The starting design was a 64-residue helical minibinder directed against a gene transfer agent family protein from Rhodovulum.

Target sequence: MANPMKGEVDIEACGEQLRLILSFNAIAELEEEAGRTLAEIMTSLKAGSVRTMRLILWAAMRDHRPATTLRQAGAVAEELGPELGPVLGKVIAACGFLAAEDPAPGKPDPAKRSAGTGAASGSDMG

Starting binder sequence: SNSEYIRLLRELRRAVERRVLSSFMRRFFTSMVEYFRERFRRSGGASRRMFRFAEMLLEILESA

Predicted structure:
């Protein structure tokens, strides 16, 4: 079962069960392929770029399907149809929480209780 | 803080409601706002990265 606290979104498309996630690596690949930062990519998406929609979906598929092509992502997008917006919205919203599992932004080792799963806050006092 | 984050999410929802958006973009941003709200309800808090991400989205929505 997909774990929404880890940023996973499950869909069924093209006769397959797909698990989508914009991991750190997926975001890096997205930015490399687009030649733009994530913020710039979001601006293109707001403008309605179909190319950007497909690219984001492509990146989100790759953690679990590393050989995914842009044409395959396009086929998934077409089958999703009206659901493409909600699906991409969930996947992108979830990627903002992935760093909660990253030990680098705060103290080197969480001496606090077992708050390292991303279900609890990663900030120390907030 | 949690109260600042709640205010930010409220502002984000208002921005989505105020904008003239395509059906795709309205559903896209609505889904994002609902995800943020649900995540906050389940976790009871927001990290600084979540806060900054929501701020980026508000800036994108409010830019021309």
């Amino acid at each position: 079962m997909a774990n929404p606290m880890k940023g996973e979104v499950d869909i069924e498309a093209c006769g397959e069960q797909l698990r989508l996630i914009l991991s750190f690596n997926a975001i890096a690949e997205l930015e490399e392929e687009a030649g733009r930062t994530l913020a710039e990519i979001m601006t293109s998406l707001k403008a309605g770029s179909v190319r950007t929609m497909r690219l984001i979906l492509w990146a989100a598929m790759r953690d679990h399907r590393p050989a995914t092509t842009l044409r395959q992502a396009g086929a998934v997008a077409e089958e999703l149809g009206p659901e493409l917006g909600p699906v991409l919205g969930k996947v992108i919203a979830a990627c903002g929480f992935l760093a909660a599992e990253d030990p680098a932004p705060g103290k080197p080792d969480p001496a606090k209780r077992s708050a390292g799963t991303g279900a609890a806050s990663g900030s120390d006092m907030g | 803080s949690n109260s600042e984050y709640i205010r930010l999410l409220r502002e984000l929802r208002r921005a989505v409601e105020r904008r003239v958006l395509s059906s795709f973009m309205r559903r896209f941003f609505t889904s994002m706002v609902e995800y943020f709200r649900e995540r906050f309800r389940r976790s009871g808090g927001a990290s600084r990265r979540m806060f900054r991400f929501a701020e980026m989205l508000l800036e994108i929505l409010e830019s021309a």

The binder lay against the target with its second and third helices. On helix 2, F24, F28 and M32 covered a largely nonpolar surface that included target M42, L45, L88, G89 and I92, while R27 formed a salt bridge with target E83. Helix 3 placed M50 and F53 near target G96, and I60 against target M42 and K46. All structures and effects on binding described here were computed, and none was tested by experiment.

Each design was built from the best one so far, called the reference, and compared with it. Residues belong to the binder unless identified as the target's.

## Design 1

The first design combined F28->R, R39->K and L61->F. On helix 2, F28 had rested against target M42, L45, G85, L88, G89 and I92, and R39 had touched target F97 and hydrogen-bonded to the backbone of target M5. L61, on helix 3, had grazed target K46. The combination was expected to hurt binding badly. No reliable binding arrangement emerged, plausibly because arginine put a charge into the nonpolar site of F28, although the edits were not separated.

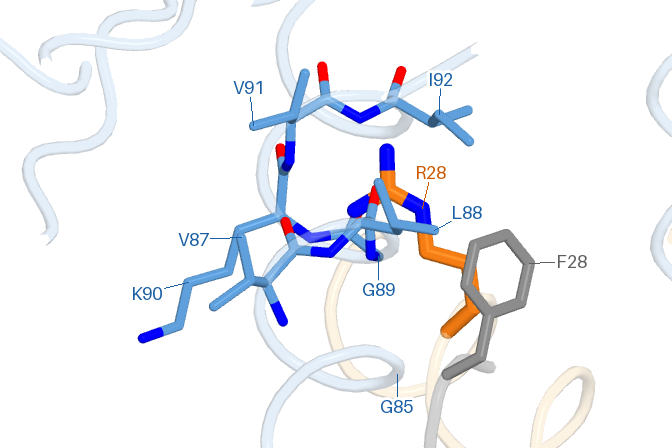
F28->R overlaid on the reference pose near target G85, L88, G89 and I92, with the old side chain gray, the new one orange and target residues blue. These views use one predicted model apiece and draw its polar contacts as dashes; some don't hold up in repeat predictions, and the text doesn't count them.

## Design 2

Next came F24->Y, R49->A and I60->A. F24 had nestled among target L45, M53, L84, G85 and L88. On helix 3, R49 had touched target A99, and I60 target M42 and K46. These edits were computed to be strongly unfavorable, and the binder's position became uncertain. Burying a tyrosine hydroxyl or removing the nonpolar bulk of I60 could each have contributed.

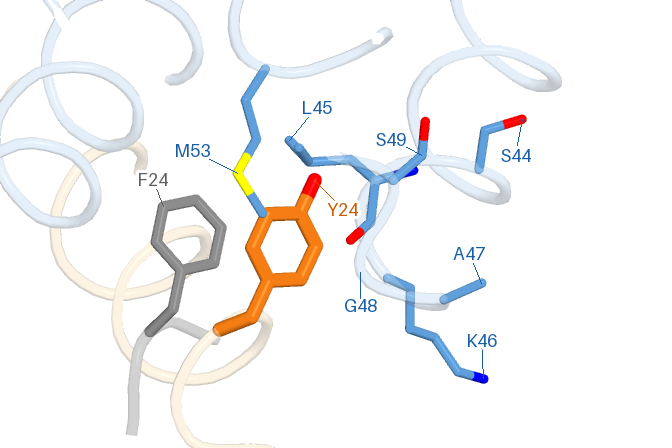
F24->Y overlaid on the reference pose near target L45, K46 and M53.

## Design 3

This design carried M32->W, A46->L and F53->I. M32 had lain against target G89, I92 and A93, and F53 against target I92, A93, C95 and G96. The loop residue A46 had no lasting contact. The set was expected to hurt considerably. The binder could not be placed reliably, perhaps because tryptophan was too large to sit so near the target helix, or because isoleucine could not replace the broad ring of F53.

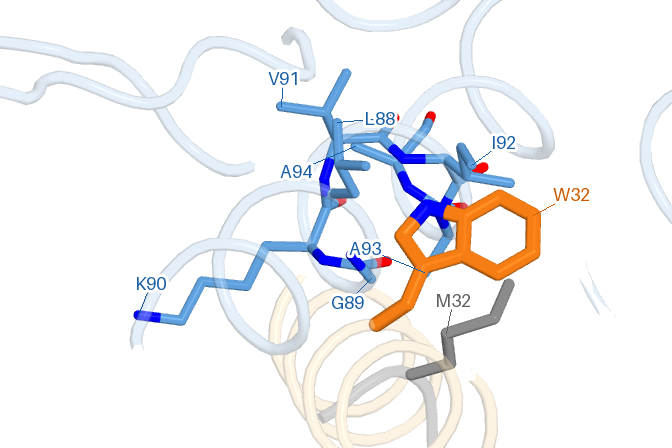
M32->W overlaid on the reference pose near target G89, I92 and A93.

## Design 4

F36->R and R39->N on helix 2 were joined by R48->H on helix 3. F36 had touched target A93 and F97, and R39 target M5 and F97, whereas R48 had no regular partner. The computed effect was highly unfavorable. The binder shifted: R36 hydrogen-bonded to the backbone of target A93, but positions 36, 39 and 50 all lost target F97, and neither N39 nor H48 engaged the target. The new bond probably could not repay the lost packing.

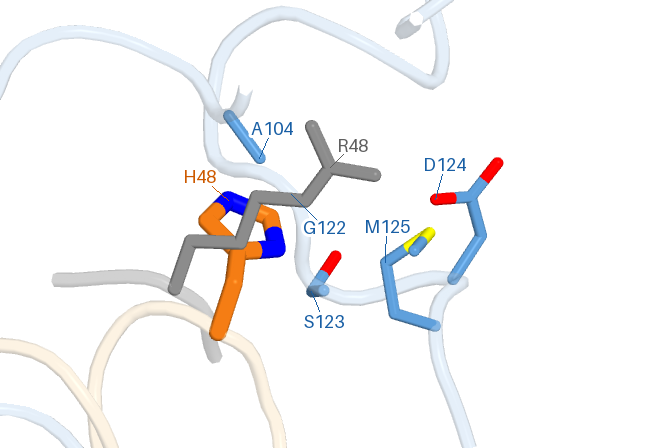
R48->H, shown with target A104, D124 and M125.

## Design 5

The single edit M50->V shortened a helix 3 side chain that had rested on target G96 and F97. It was expected to help, and this design became the reference. V50 kept the contact with target F97 and gave up target G96. A compact, less flexible nonpolar group may have fitted more easily, but the contacts alone did not explain the gain.

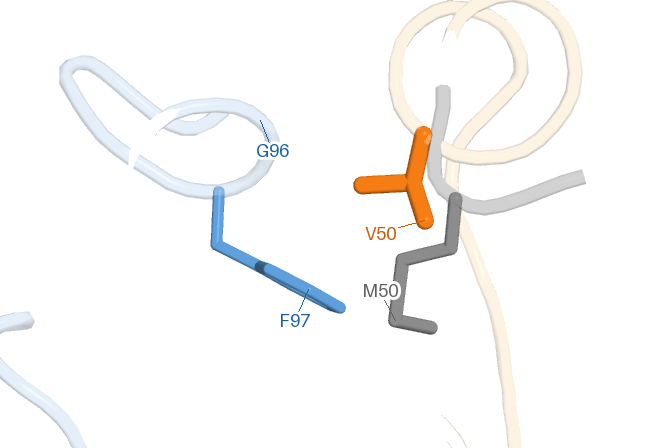
M50->V beside target G96 and F97.

## Design 6

F28->Y added a hydroxyl to the helix 2 ring that lay between target M42 and L45 and the target helix bearing G85, L88, G89 and I92. This was computed to be strongly unfavorable, leaving no dependable model of the complex. Glycines let a ring approach a helix closely, so the site probably offered the hydroxyl neither room nor a good hydrogen-bonding partner.

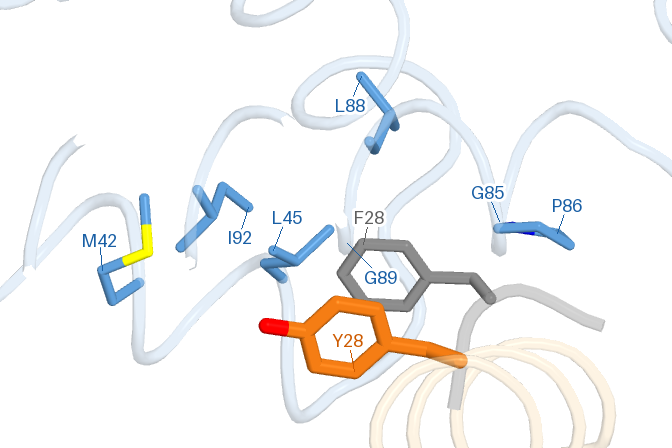
F28->Y among target M42, L45, G85, L88, G89 and I92.

## Design 7

R19->K, M25->A and S31->A were made together. The loop residue R19 had sat near the like charge of target K46. On helix 2, M25 had touched target L45 and K46, and S31 had hydrogen-bonded to the backbone of target P86. The result was computed to be favorable, and all three edits joined V50 in the reference.

K19 made no lasting contact, A25 still touched target K46, and A31 rested on target P86 without the hydrogen bond. L21 and F29 now reached target K46, and M56 replaced F28 against target M42. Reduced charge repulsion and alanine's preference for helices were both plausible causes.

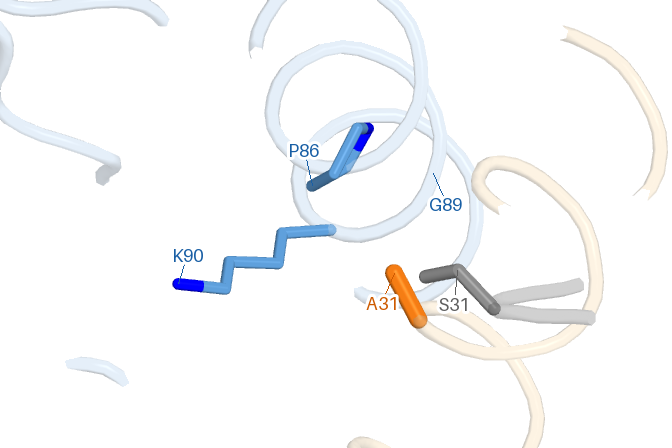
S31->A beside target P86, G89 and K90.

## Design 8

A25->P, L61->F and S63->I all altered neighbors of target K46. A25 had leaned on it, while L61 and S63, near the binder's C-terminus, had hydrogen-bonded to it through their backbones. Together they were expected to hurt severely. The binder moved, P25 and I63 made no stable contact, and F61 only brushed target K46. L21 lost that lysine, and F24 lost target L45 and L88. Proline may have distorted helix 2 beside F24, though the other edits could have shared the cost.

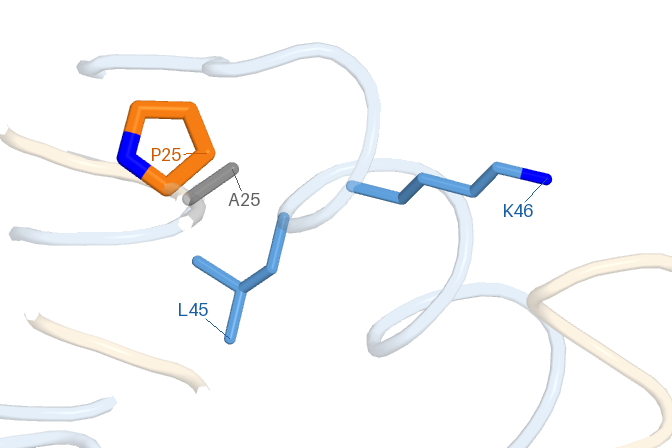
A25->P near target L45 and K46.

## Design 9

E4->D on helix 1 accompanied R48->Q and R52->E on helix 3. None of the original residues had held a contact with the target. The computed effect was about neutral, and the edits were not kept. The replacements also stayed clear of the interface, suggesting that these positions tolerated other polar side chains and a lower net charge.

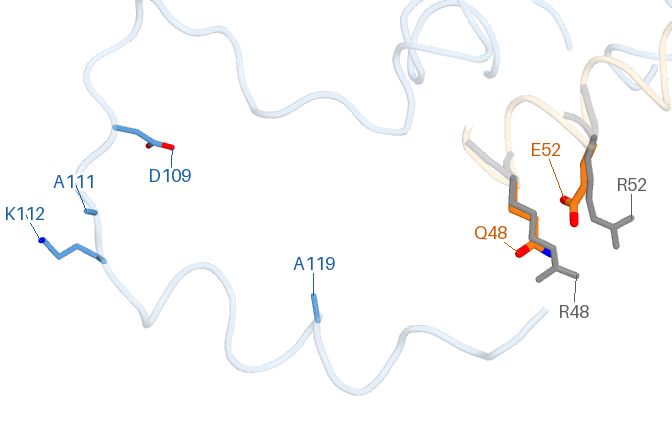
R48->Q and R52->E, shown with target D109, A111, K112 and A119.

## Design 10

L61->P changed a residue late in helix 3 whose backbone had hydrogen-bonded to target K46. The edit was expected to hurt greatly, and the binder had no well-defined placement. Proline lacks the amide hydrogen that sustains a helix, so it likely disturbed the turn that presented backbone groups to the lysine.

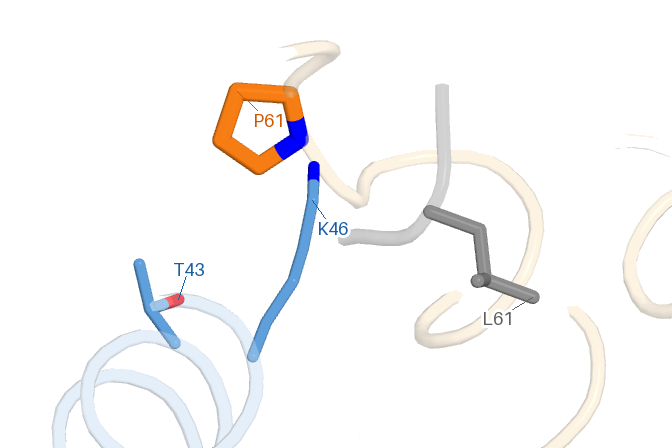
L61->P overlaid on the reference pose near target T43 and K46.

## Design 11

This design introduced F28->K, R39->Q and R49->K. In the reference, F28 touched target L45, G85, L88, G89 and I92. R39 lay on target M5 and F97 and bonded to the backbone of target P4, while R49 skimmed target A100. The edits were computed to be very unfavorable. No trustworthy complex resulted, consistent with the cost of burying a charge at position 28, although that edit was not isolated.

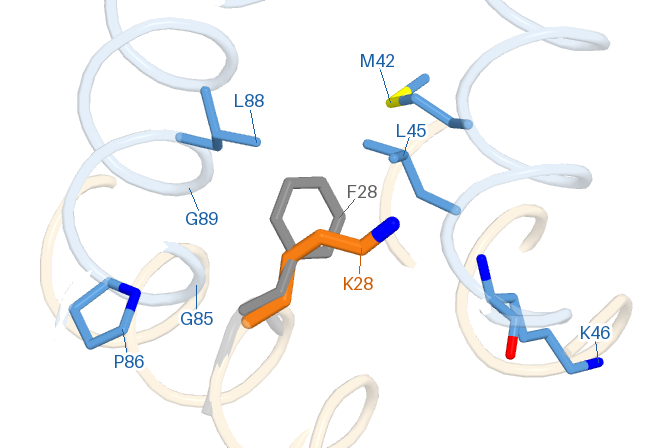
F28->K overlaid on the reference pose near target M42, L45, G85 and L88.

## Design 12

A25->E, F28->E and M32->K placed charges along helix 2. A25 had touched target K46, F28 the patch around target L45 and L88, and M32 target G89, I92 and A93. The changes were expected to hurt binding markedly, and the binding geometry was left unresolved. Any attraction between E25 and target K46 was probably outweighed by stripping water from E28 and K32 against a nonpolar surface.

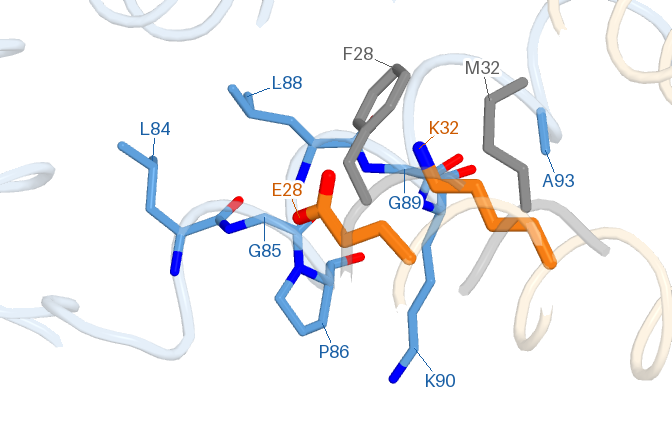
F28->E and M32->K overlaid on the reference pose near target G85, L88, G89 and A93.

## Design 13

V50->Y put an aromatic ring on helix 3 where valine had touched target F97. It was computed to be highly unfavorable, with no reliable placement of the binder. Since valine had outperformed methionine and tyrosine fell far behind, this position appeared to prefer a small nonpolar side chain.

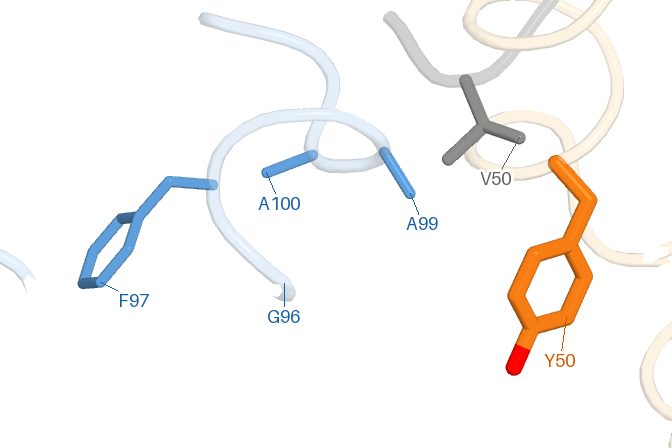
V50->Y near target G96, F97, A99 and A100.

## Design 14

M32->I substituted a branched side chain for the flexible one lying on target G89, I92 and A93. It was expected to make little difference, and the reference was retained. I32 kept the same partners. Elsewhere F28 regained target M42 and I60 reached target T43, while F53 lost target A93 and M56 lost target M42. Similar size and hydrophobicity probably made this an even exchange.

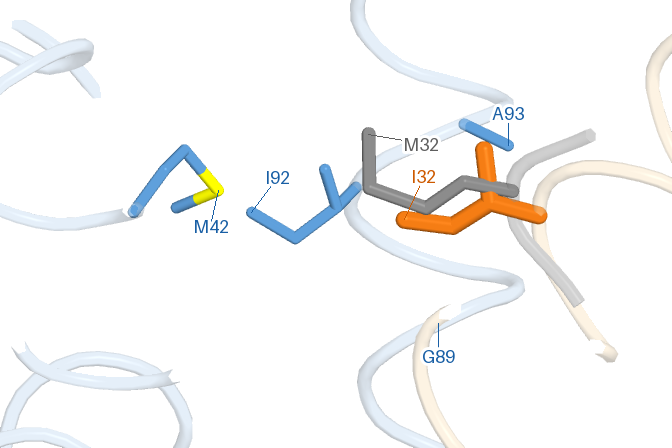
M32->I with target M42, G89, I92 and A93.

## Design 15

M32->I returned alongside R39->K and S63->A. M32 had touched target G89, I92 and A93, R39 had engaged target P4, M5 and F97, and the S63 backbone had bonded to target K46. This combination was computed to be favorable and became the reference.

I32 rested on target G89 and A93, K39 had no persistent partner, and A63 kept the backbone bond. Y35 and F36 left target F97, and Y35 lost its bond to target P4. In exchange, F36 met target L98, S47 met target E101 and F28 regained target M42. Because M32->I alone had been neutral, the gain presumably required at least one of the other edits, perhaps acting through this repacking.

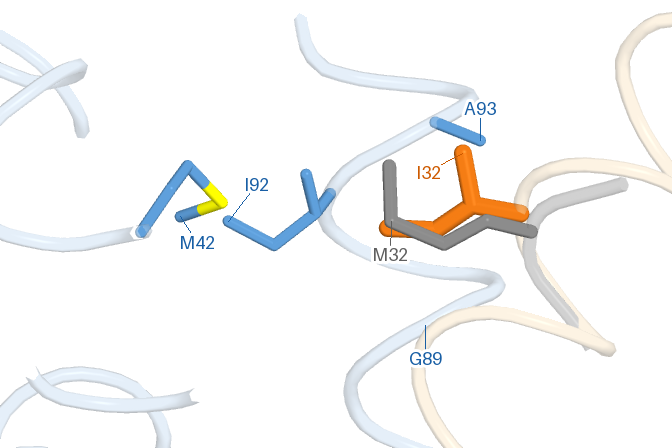
M32->I near target M42, G89, I92 and A93.

## Design 16

The edits here were F36->D, F53->Y and L61->V. F36 had touched target A93 and L98, F53 had sat among target L38, M42, I92 and L98, and the L61 backbone had bonded to target K46. They were expected to hurt substantially, and no clear binding mode remained. A carboxylate and a hydroxyl were likely poor matches for the nonpolar surface around target L98, and valine may also have weakened the end of helix 3.

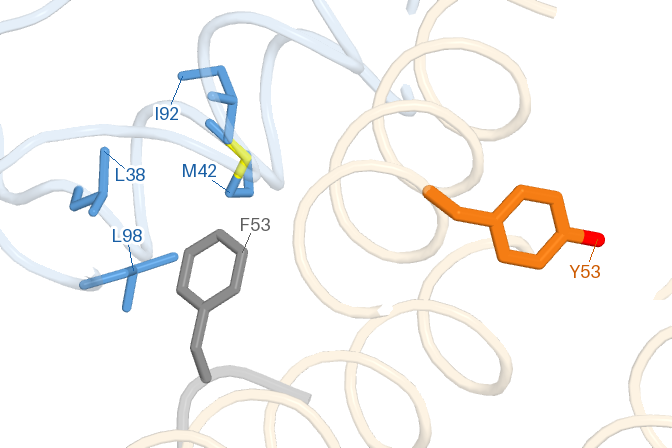
F53->Y overlaid on the reference pose near target L38, M42, I92 and L98.

## Design 17

S47->R in the loop before helix 3 was combined with I60->L and L61->A. S47 had touched target E101, I60 had lain on target M42 and K46, and the backbones of I60 and L61 had both bonded to that lysine. The computed effect was strongly unfavorable. The binder's placement was too uncertain to show whether R47 could pair with target E101. Altered packing at the helix end was one possibility, but the cause remained unclear.

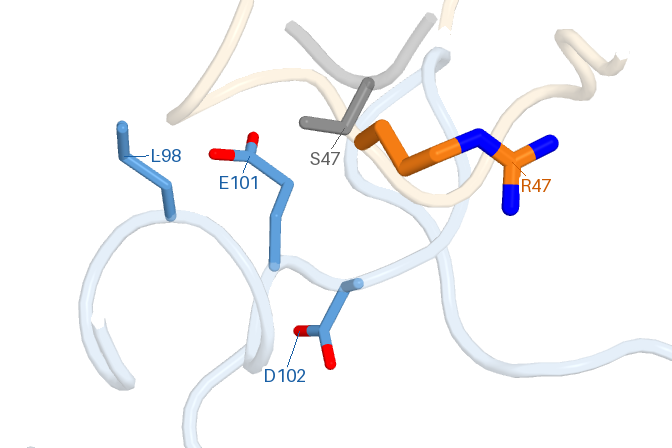
S47->R overlaid on the reference pose near target L98, E101 and D102.

## The resulting binder

Design 15 was the best overall, carrying R19->K, M25->A, S31->A, M32->I, R39->K, M50->V and S63->A. It was computed to be far more favorable than the starting design, and its interface was predicted with confidence.

Final binder sequence: SNSEYIRLLRELRRAVERKVLSSFARRFFTAIVEYFREKFRRSGGASRRVFRFAEMLLEILEAA

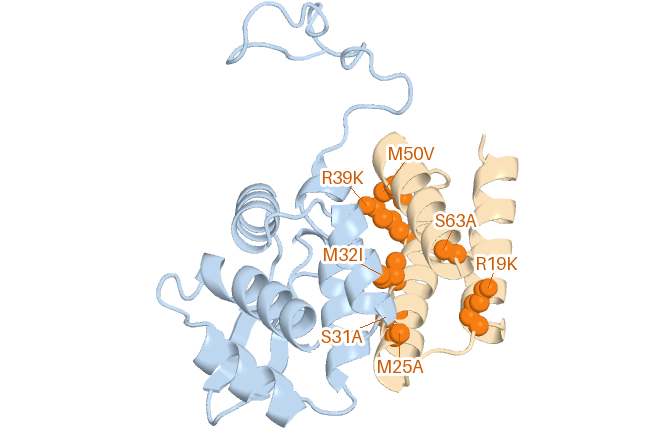
The whole final complex, with the target pale blue, the binder pale orange and side chains that differ from the start as orange spheres.

The predictions favored a nonpolar face built on F24 and F28 against the surface around target L45 and L88, extended by F36 and F53 around target L98 and by M56, L57 and I60 on target M42. The evidence was clearest at position 28, where even tyrosine could not replace phenylalanine; the other three rings were changed only in combination. Smaller residues suited the surrounding sites: alanine at 25 and 31, methionine or isoleucine at 32, and valine at 50.

Polar contacts lay at the edges, with salt bridges from R27 to target E83 and from R49 to target E101, and backbone hydrogen bonds from positions 60, 61 and 63 to target K46. Positions 4, 48 and 52 accepted other polar residues. Overall, the predictions favored keeping charges and added hydroxyls out of the phenylalanine sites, avoiding large aromatics at 50 and probably 32, and excluding proline from the contacting helices.